A leucine flanked by glutamates and asparagines marked the largely helical site on the target, an ankyrin repeat protein from Meloidogyne incognita. The binder was an antibody Fv. All structures and binding outcomes described here were predicted by computation, and none was measured.

Target sequence: MDIFMASSIGNYALVEEYILNNNELVNYKNKKGWTPIMYSAQSGNMDVCKLLLDNGANPELTNDVGKNANDLAVYWGHPPFN

Starting design: VH: QVQLKESGPGLVAPSQSLSITCTVSGFSLTLYAVNWVRQPPGKGLEWLGMILSGGKTNYNSALKSRLSISKDNSKSQVFLKMNSLHTDDTARYYCARILRRRKSYWGQGTTLTVSS VL: DIQMTQSPASLSASVGETVTITCRASGNIKNNLAWYQQKQGKSPQLLVYYANKLEDGVPSRFSGSGSGTQYSLKINSLQPEDFGSYYCQHLGTPPWTFGGGTKLEIK

Folding the sequences together gives this model.
Amino acid sequence: MDIFMASSIGNYALVEEYILNNNELVNYKNKKGWTPIMYSAQSGNMDVCKLLLDNGANPELTNDVGKNANDLAVYWGHPPFN
Amino acid sequence: QVQLKESGPGLVAPSQSLSITCTVSGFSLTLYAVNWVRQPPGKGLEWLGMILSGGKTNYNSALKSRLSISKDNSKSQVFLKMNSLHTDDTARYYCARILRRRKSYWGQGTTLTVSS
Amino acid sequence: DIQMTQSPASLSASVGETVTITCRASGNIKNNLAWYQQKQGKSPQLLVYYANKLEDGVPSRFSGSGSGTQYSLKINSLQPEDFGSYYCQHLGTPPWTFGGGTKLEIK
């Protein structure tokens, strides 16, 4: 289990623990250029999105295909966040 | 309205244990951590510890052996326990919701006096 | 654990002066720093979060700055209501320790 999977499945408590113990993870990109908030946005886990934003997530970062968190939320039928 | 309110015994003898309750409203303990902070008379703020939304705790390293933080999510209550009290534990005790990027909310605090 | 060194411990100044309070962290806290004002007998009140973001309702004469391990709170053109105690708190990796405080007094 890592922060990307925890974000994708909406495990709020585990995401909170990860970013509390290492705040650098909040904007870390995996090999596809995805950040944790991209995964939570894609899965529609809006409480996790808010948690990540409250801890410094930048929703404007883009993955290797040029999509940011809002793009992923909208594409998968979830409300965008600003 | 986000609110936090501390309640405790006021006066406790040395060597006994402290129990303070923080009752919260306007937010869920399943979504926000709660912090404990104390301030001895005329002195600065001292962070005691926190309990995370999932129940994991972090403590002030110097006090860790004497501290315990727990909560009851359904009652919106967070509990601070401290064992083996000294007169130096006399302070005002606060609970607070503290975030990196957002407004913090503090209770009014409750005074503990440790005296014979 | 990250230690916070706040200076000065006390400061006397006149209304209309500009003052600066500093906090140094023993490790990089990446702007995860809050500044509080505390009036005697009251709970701390947030002034600045994330090192340089002013809390709603705080006068613009307050400003925070810094990065890495060095942070400052500046108060321009002191007003009578600005006298009291000031604390920094780091919000990096816990423990979330406070600076030792600065008592700002009228000269």

Binder residues carry the prefix HC (heavy chain) or LC (light chain), and unprefixed residues belong to the target. Numbering runs sequentially along each chain and follows no antibody scheme.

In the starting model, that leucine, L20, lay against HC M50, HC L52, LC P94 and LC W96. HC L31 and HC S53 met Y12, and HC S53 hydrogen-bonded to E16. Salt bridges joined HC K56 to E17, HC R102 to D54 and LC K30 to E24.

The variant with HC A33->S, HC L52->Y and HC R101->S greatly underperformed the starting design in silico. HC L52 in CDR-H2 had rested against E16 and L20, and HC R101 in CDR-H3 against G56. Tyrosine may have been too bulky beside L20, but the variant gave no reliable pose in which to check this.

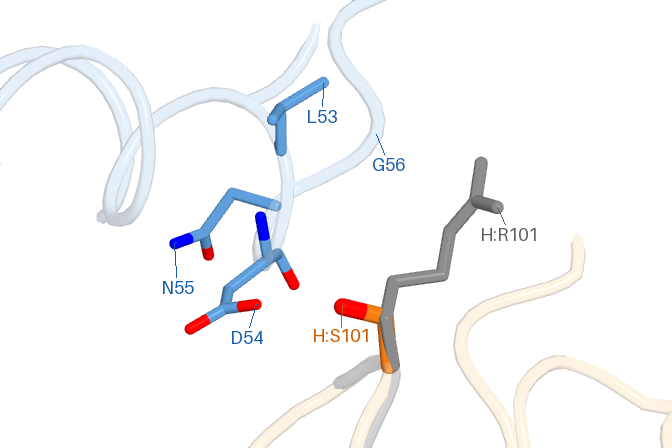
HC R101->S overlaid on the earlier pose near L53, D54, N55 and G56, with the old side chain gray, the new one orange and target residues blue. Each close-up shows one of several predicted models, with close polar atoms joined by dashes; the discussion ignores those that don't recur across predictions.

Combining HC G54->D, HC L99->Y and LC T93->G sharply reduced predicted binding. All three original residues had only grazed the target, HC G54 at A13 and E16. The new contacts were uncertain, although an aspartate so near E16 could plausibly have been repelled.

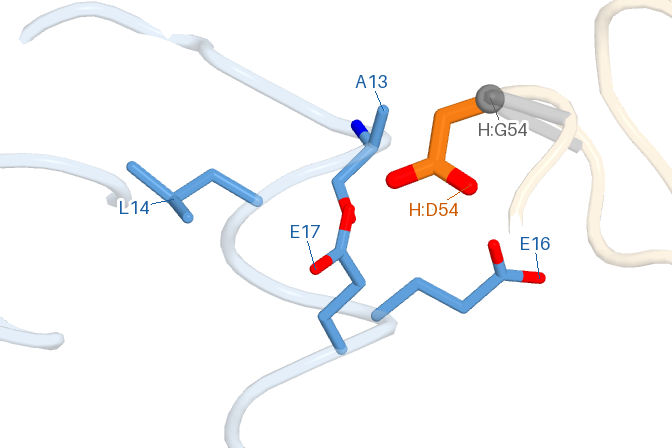
HC G54->D overlaid on the earlier pose beside A13, E16 and E17.

For HC L52->V, HC R100->I and LC G92->A, the predicted effect was strongly negative. No dependable binding mode emerged. Valine may have fallen short of L20, while isoleucine removed the polar group of HC R100, which had lain against N23.

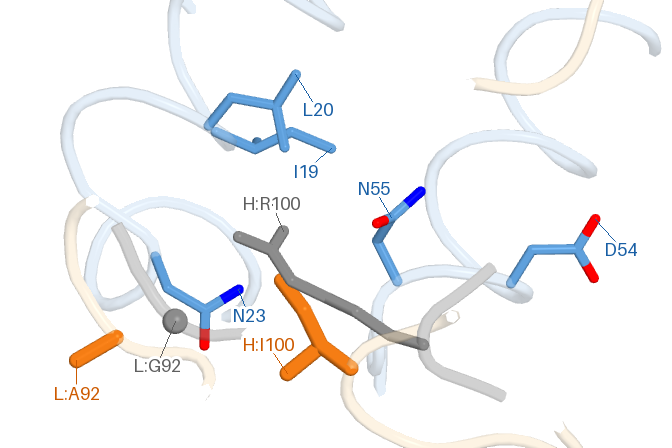
HC R100->I and LC G92->A with I19, L20, N23 and N55.

HC Y32->N, HC M50->S and HC L99->M were together predicted to destabilize the complex severely. Of the original residues, only HC M50 had made substantial contact, with L20. A small polar serine would be expected to cover that leucine poorly, though the variant could not be placed with confidence.

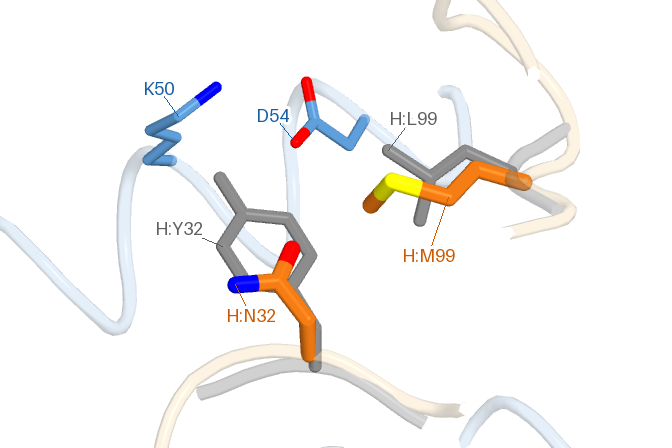
HC L99->M and HC Y32->N overlaid on the earlier pose near K50 and D54.

With HC L31->F, HC S53->G and LC P94->D, predicted binding was greatly reduced. The pose was unresolved. Both partners of Y12 had changed, glycine lacked the hydroxyl that had bonded to E16, and aspartate brought a charge next to L20, so any of the three could have contributed.

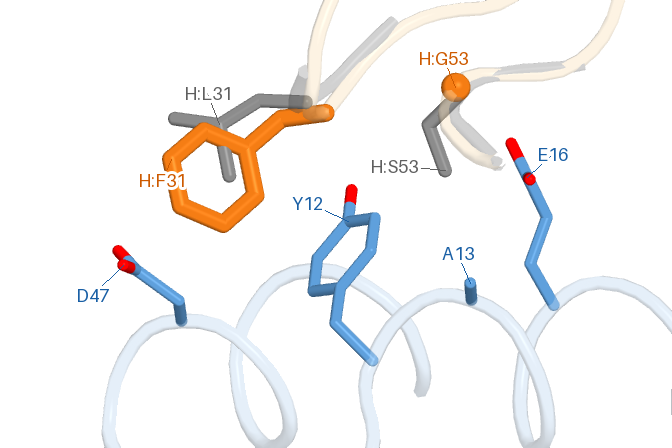
HC L31->F and HC S53->G overlaid on the earlier pose with Y12, E16 and D47.

The pair HC L52->M and HC R102->S underperformed by a wide margin in silico. It altered a partner of L20 and removed the arginine that had formed a salt bridge with D54. Without a trustworthy pose, the two effects could not be separated.

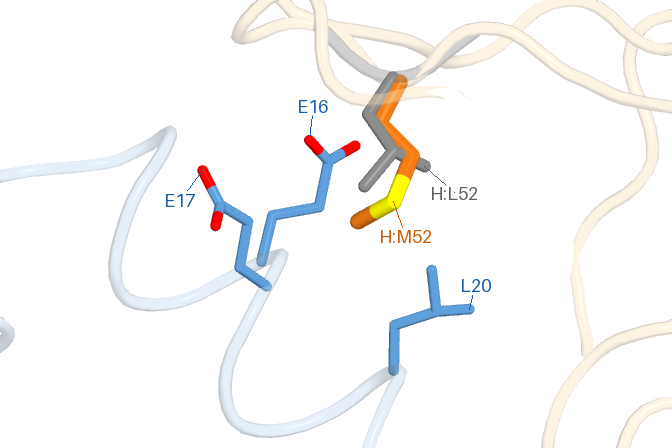
HC L52->M overlaid on the earlier pose beside E16, E17 and L20.

Pairing HC L52->M with LC T93->S also had a strongly negative predicted effect. The methionine kept the contact with L20 but lost that with E16. In CDR-L3, LC S93 hydrogen-bonded to the N21 backbone, which threonine had only brushed. These modest changes did not explain so large a decline.

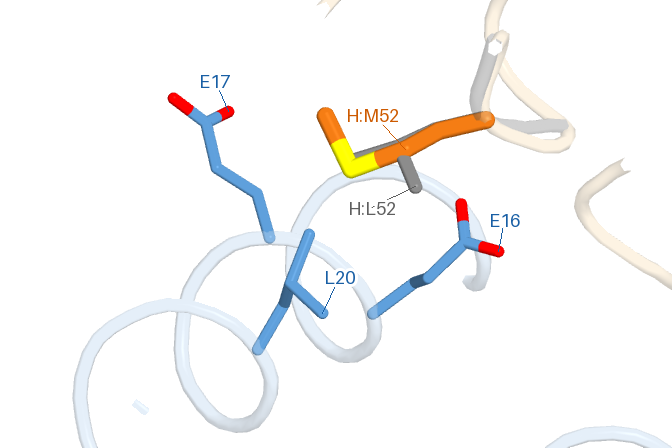
HC L52->M with E16, E17 and L20.

A variant carrying HC L31->A, HC G54->D and HC R101->S showed much reduced predicted binding. HC L31 in CDR-H1 had leaned on Y12 and D47, and alanine offered less surface for this. Aspartate again stood to meet the acidic E16. Both explanations remained inferences, as the pose was uncertain.

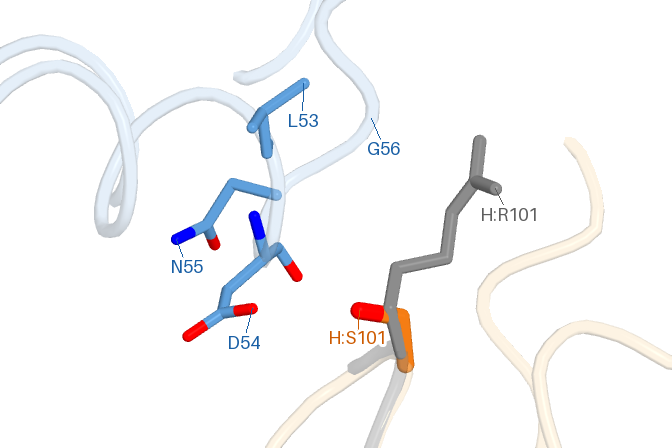
HC R101->S overlaid on the earlier pose near D54, N55 and G56.

The substitutions HC N58->K, HC L99->H and HC R100->K were predicted to destabilize the complex markedly. HC N58 and HC L99 had been marginal to L20 and D54, respectively, whereas HC R100 had contacted N23. Keeping a positive charge there was not enough in this combination, and no reliable model showed why.

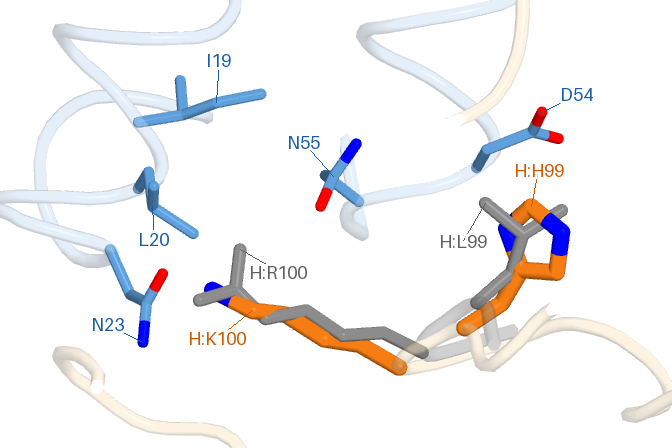
HC R100->K and HC L99->H with L20, N23, D54 and N55.

With HC A33->S and HC L99->A, predicted binding was improved. HC S33 only skimmed E16, as alanine had, and HC A99 gave up a faint contact with D54, so direct contacts did not explain the gain. In the new model, however, HC R100 hydrogen-bonded to N55 and the backbones of I19 and L20, and HC R101 made a main-chain hydrogen bond with D54. A smaller neighbor may have let CDR-H3 settle closer, although neither substitution was tested alone. Both were carried forward in the best design so far.

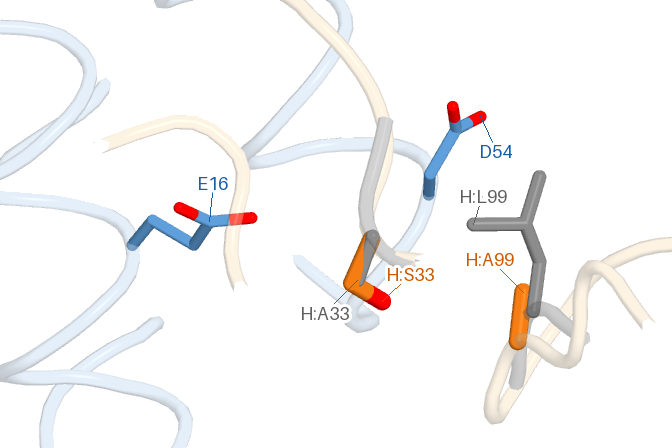
HC A33->S and HC L99->A with E16 and D54.

On that background, HC R100->K, HC R101->K and LC P94->M had a large negative predicted effect. The variant found no convincing pose. Lysine lacks the branched guanidinium group of arginine and may have been unable to span I19, L20 and N55 as HC R100 had. The proline beside L20 was lost as well.

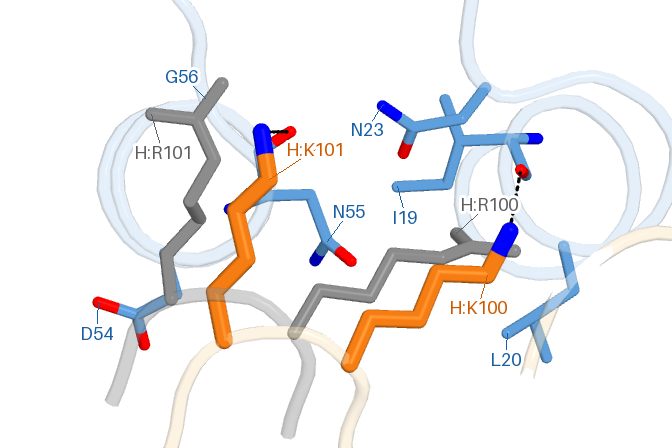
HC R100->K and HC R101->K with I19, L20, D54, N55 and G56.

HC R102->E, LC G92->L and LC T93->S greatly underperformed the best design so far in silico. The salt bridge from HC R102 to D54 became a close approach of two negative charges, a likely penalty. LC L92 gained no firm contact, LC S93 lacked the bond to the N21 backbone that threonine made in this background, and LC K30 no longer rested against E24.

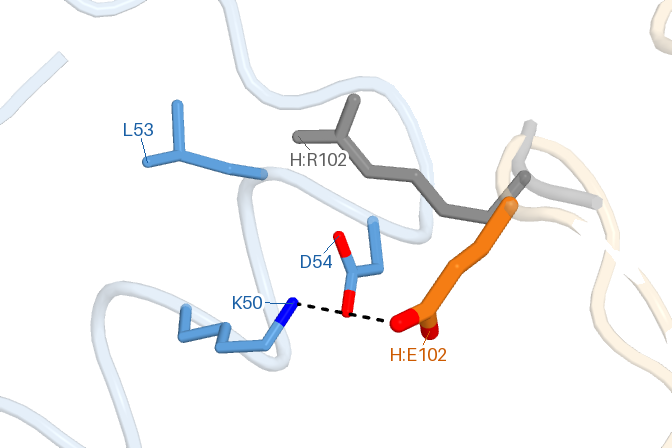
HC R102->E with K50, L53 and D54.

Together, HC L52->M, HC R101->N and LC T93->S were predicted to stabilize the complex. HC N101 kept the main-chain bond with D54 and added a hydrogen bond to the L53 backbone, suggesting that a short amide suited this helix end. HC M52 lay against E17 and L20 instead of E16 and L20, and LC S93 preserved the bond to N21. Elsewhere, LC Y50 reached G56, while HC M50 left L20. Because the methionine and serine had fared poorly as a pair, the asparagine, the altered background or both probably made the difference. All three substitutions were retained.

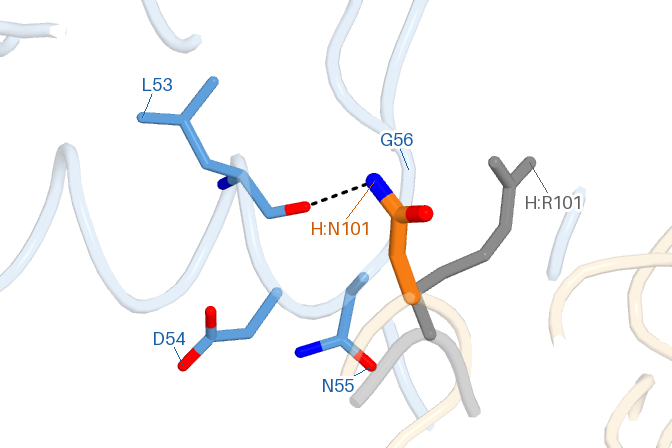
HC R101->N with L53, D54, N55 and G56.

Introducing HC R100->N, LC I29->Q and LC K30->N reduced predicted binding substantially. HC N100 bonded to N23 in place of the I19 and L20 backbones, and neighboring HC N101 lost its bonds to L53 and D54. LC N30 traded the E24 salt bridge for a neutral hydrogen bond, while LC Q29 stayed peripheral. The long arginine may therefore have helped to hold CDR-H3 in place.

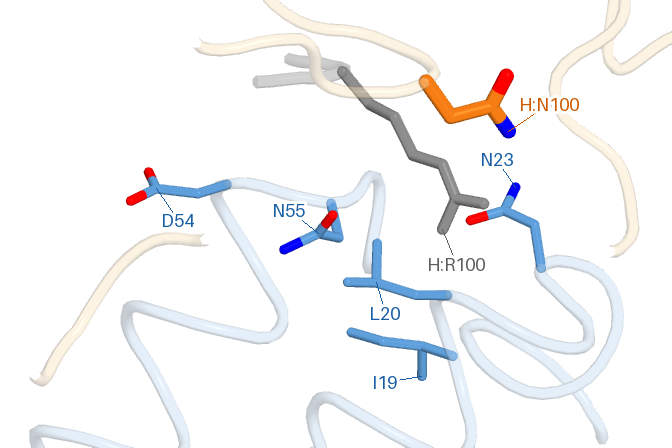
HC R100->N with I19, L20, N23 and N55.

For HC L31->I, HC Y32->F and HC R102->S, the predicted effect was strongly negative. Phenylalanine lacked the hydroxyl of HC Y32, which had come to hydrogen-bond with K50, and serine could not form the D54 salt bridge. Isoleucine may also have fitted Y12 less well, but the new geometry was too uncertain to tell.

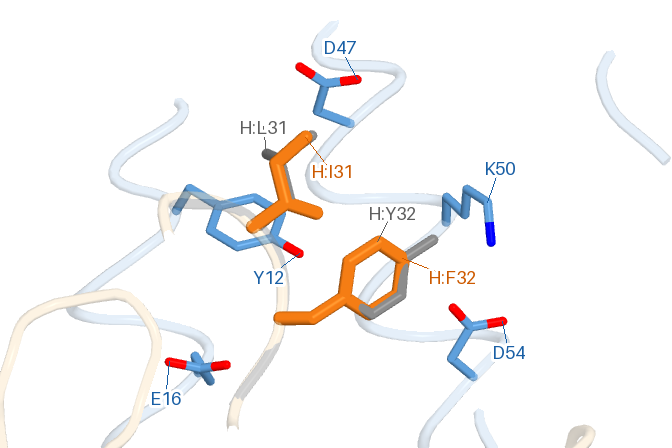
HC L31->I and HC Y32->F overlaid on the earlier pose with Y12, D47 and K50.

The variant with HC R102->S, LC G92->Y and LC P95->H outperformed the best design so far in silico. Where glycine had scarcely reached the target, LC Y92 lay across N23 and E24 and hydrogen-bonded to E24. LC N32 gained a bond to N23, whereas LC H95 made no lasting contact. HC S102 gave up the D54 salt bridge but also removed a positive charge near K50. The gains around N23 and E24 plausibly outweighed the losses, which included the bond from HC R100 to the L20 backbone. All three substitutions were kept.

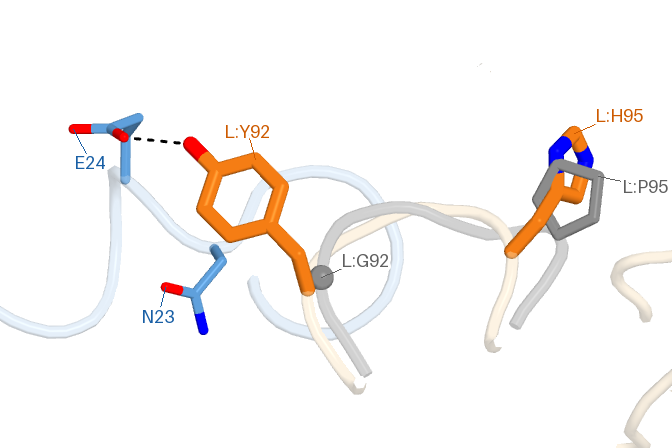
LC G92->Y and LC P95->H with N23 and E24.

Adding HC S33->R and HC K56->F was predicted to destabilize the complex greatly. Arginine may have crowded the space near E16 and L20 that serine had only grazed, and phenylalanine removed a positive charge beside E17. No reliable pose was available to support either reading.

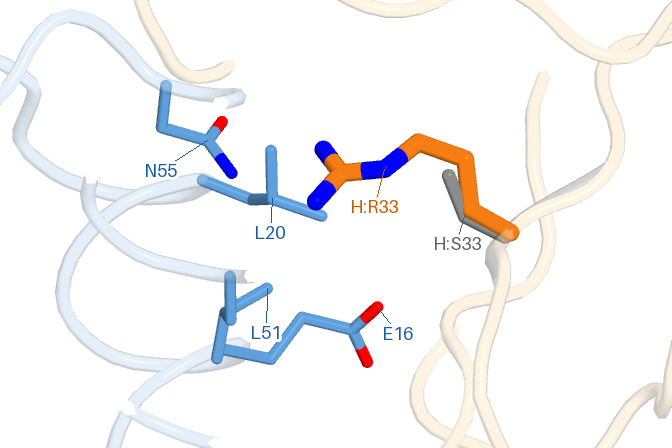
HC S33->R overlaid on the earlier pose with E16, L20, L51 and N55.

With HC Y32->R, HC G54->D and HC N101->Y, predicted binding was sharply reduced. The contacts could not be established. Arginine near K50 and aspartate near E16 each risked repulsion, and tyrosine may have been too large to reproduce the bond from HC N101 to the L53 backbone.

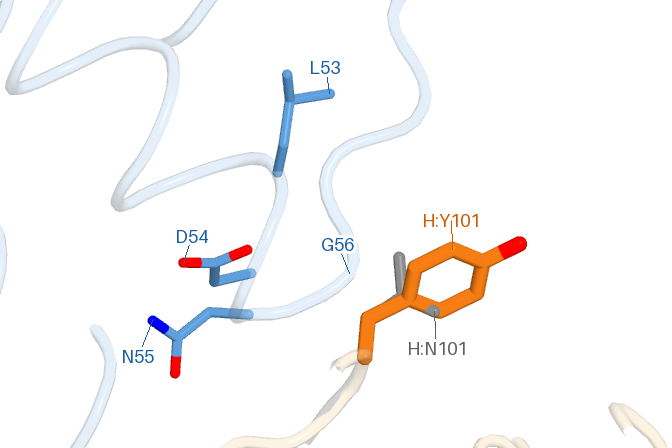
HC N101->Y overlaid on the earlier pose near L53, D54 and G56.

The best design overall carried HC A33->S, HC L52->M, HC L99->A, HC R101->N, HC R102->S, LC G92->Y, LC T93->S and LC P95->H. It far outperformed the starting design in silico, and its interface was predicted with confidence.

Final design: VH: QVQLKESGPGLVAPSQSLSITCTVSGFSLTLYSVNWVRQPPGKGLEWLGMIMSGGKTNYNSALKSRLSISKDNSKSQVFLKMNSLHTDDTARYYCARIARNSKSYWGQGTTLTVSS VL: DIQMTQSPASLSASVGETVTITCRASGNIKNNLAWYQQKQGKSPQLLVYYANKLEDGVPSRFSGSGSGTQYSLKINSLQPEDFGSYYCQHLYSPHWTFGGGTKLEIK

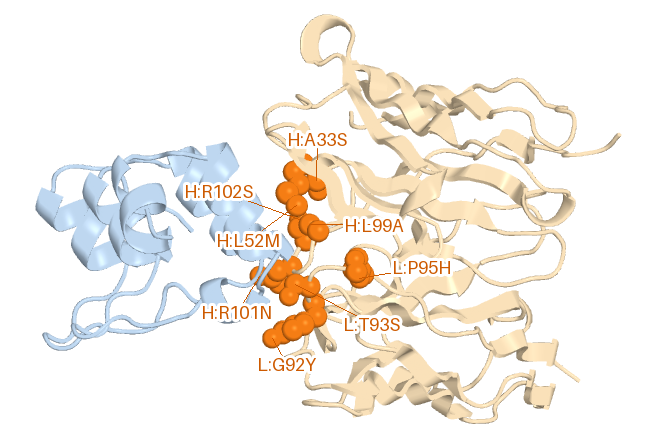
The whole final complex, with the target pale blue, the binder pale orange and side chains that differ from the start shown as orange spheres.

The predictions favored a binder that covered L20 with nonpolar side chains, here HC M52 and LC W96, and surrounded it with hydrogen bonds. In CDR-H3, they favored the long HC R100, reaching N55 and the I19 backbone, between a small HC A99 and a compact amide, HC N101, bonded to the L53 and D54 backbones. On one flank, the aliphatic HC L31 met Y12, while the hydroxyl-bearing HC S53 and HC Y32 served E16 and K50. On the other, the aromatic LC Y92, the cationic LC K30 and the amide of LC N32 engaged N23 and E24. The D54 salt bridge was dispensable in the final combination.

The predictions disfavored variants that put acids near E16 or D54, replaced HC L31, HC Y32 or HC R100, or placed arginine at HC position 33 or tyrosine at HC positions 52, 99 or 101. Every variant combined substitutions, so these preferences remained inferences. They also depended on context, since HC L52->M, LC T93->S and HC R102->S each appeared in variants with both improved and reduced predicted binding.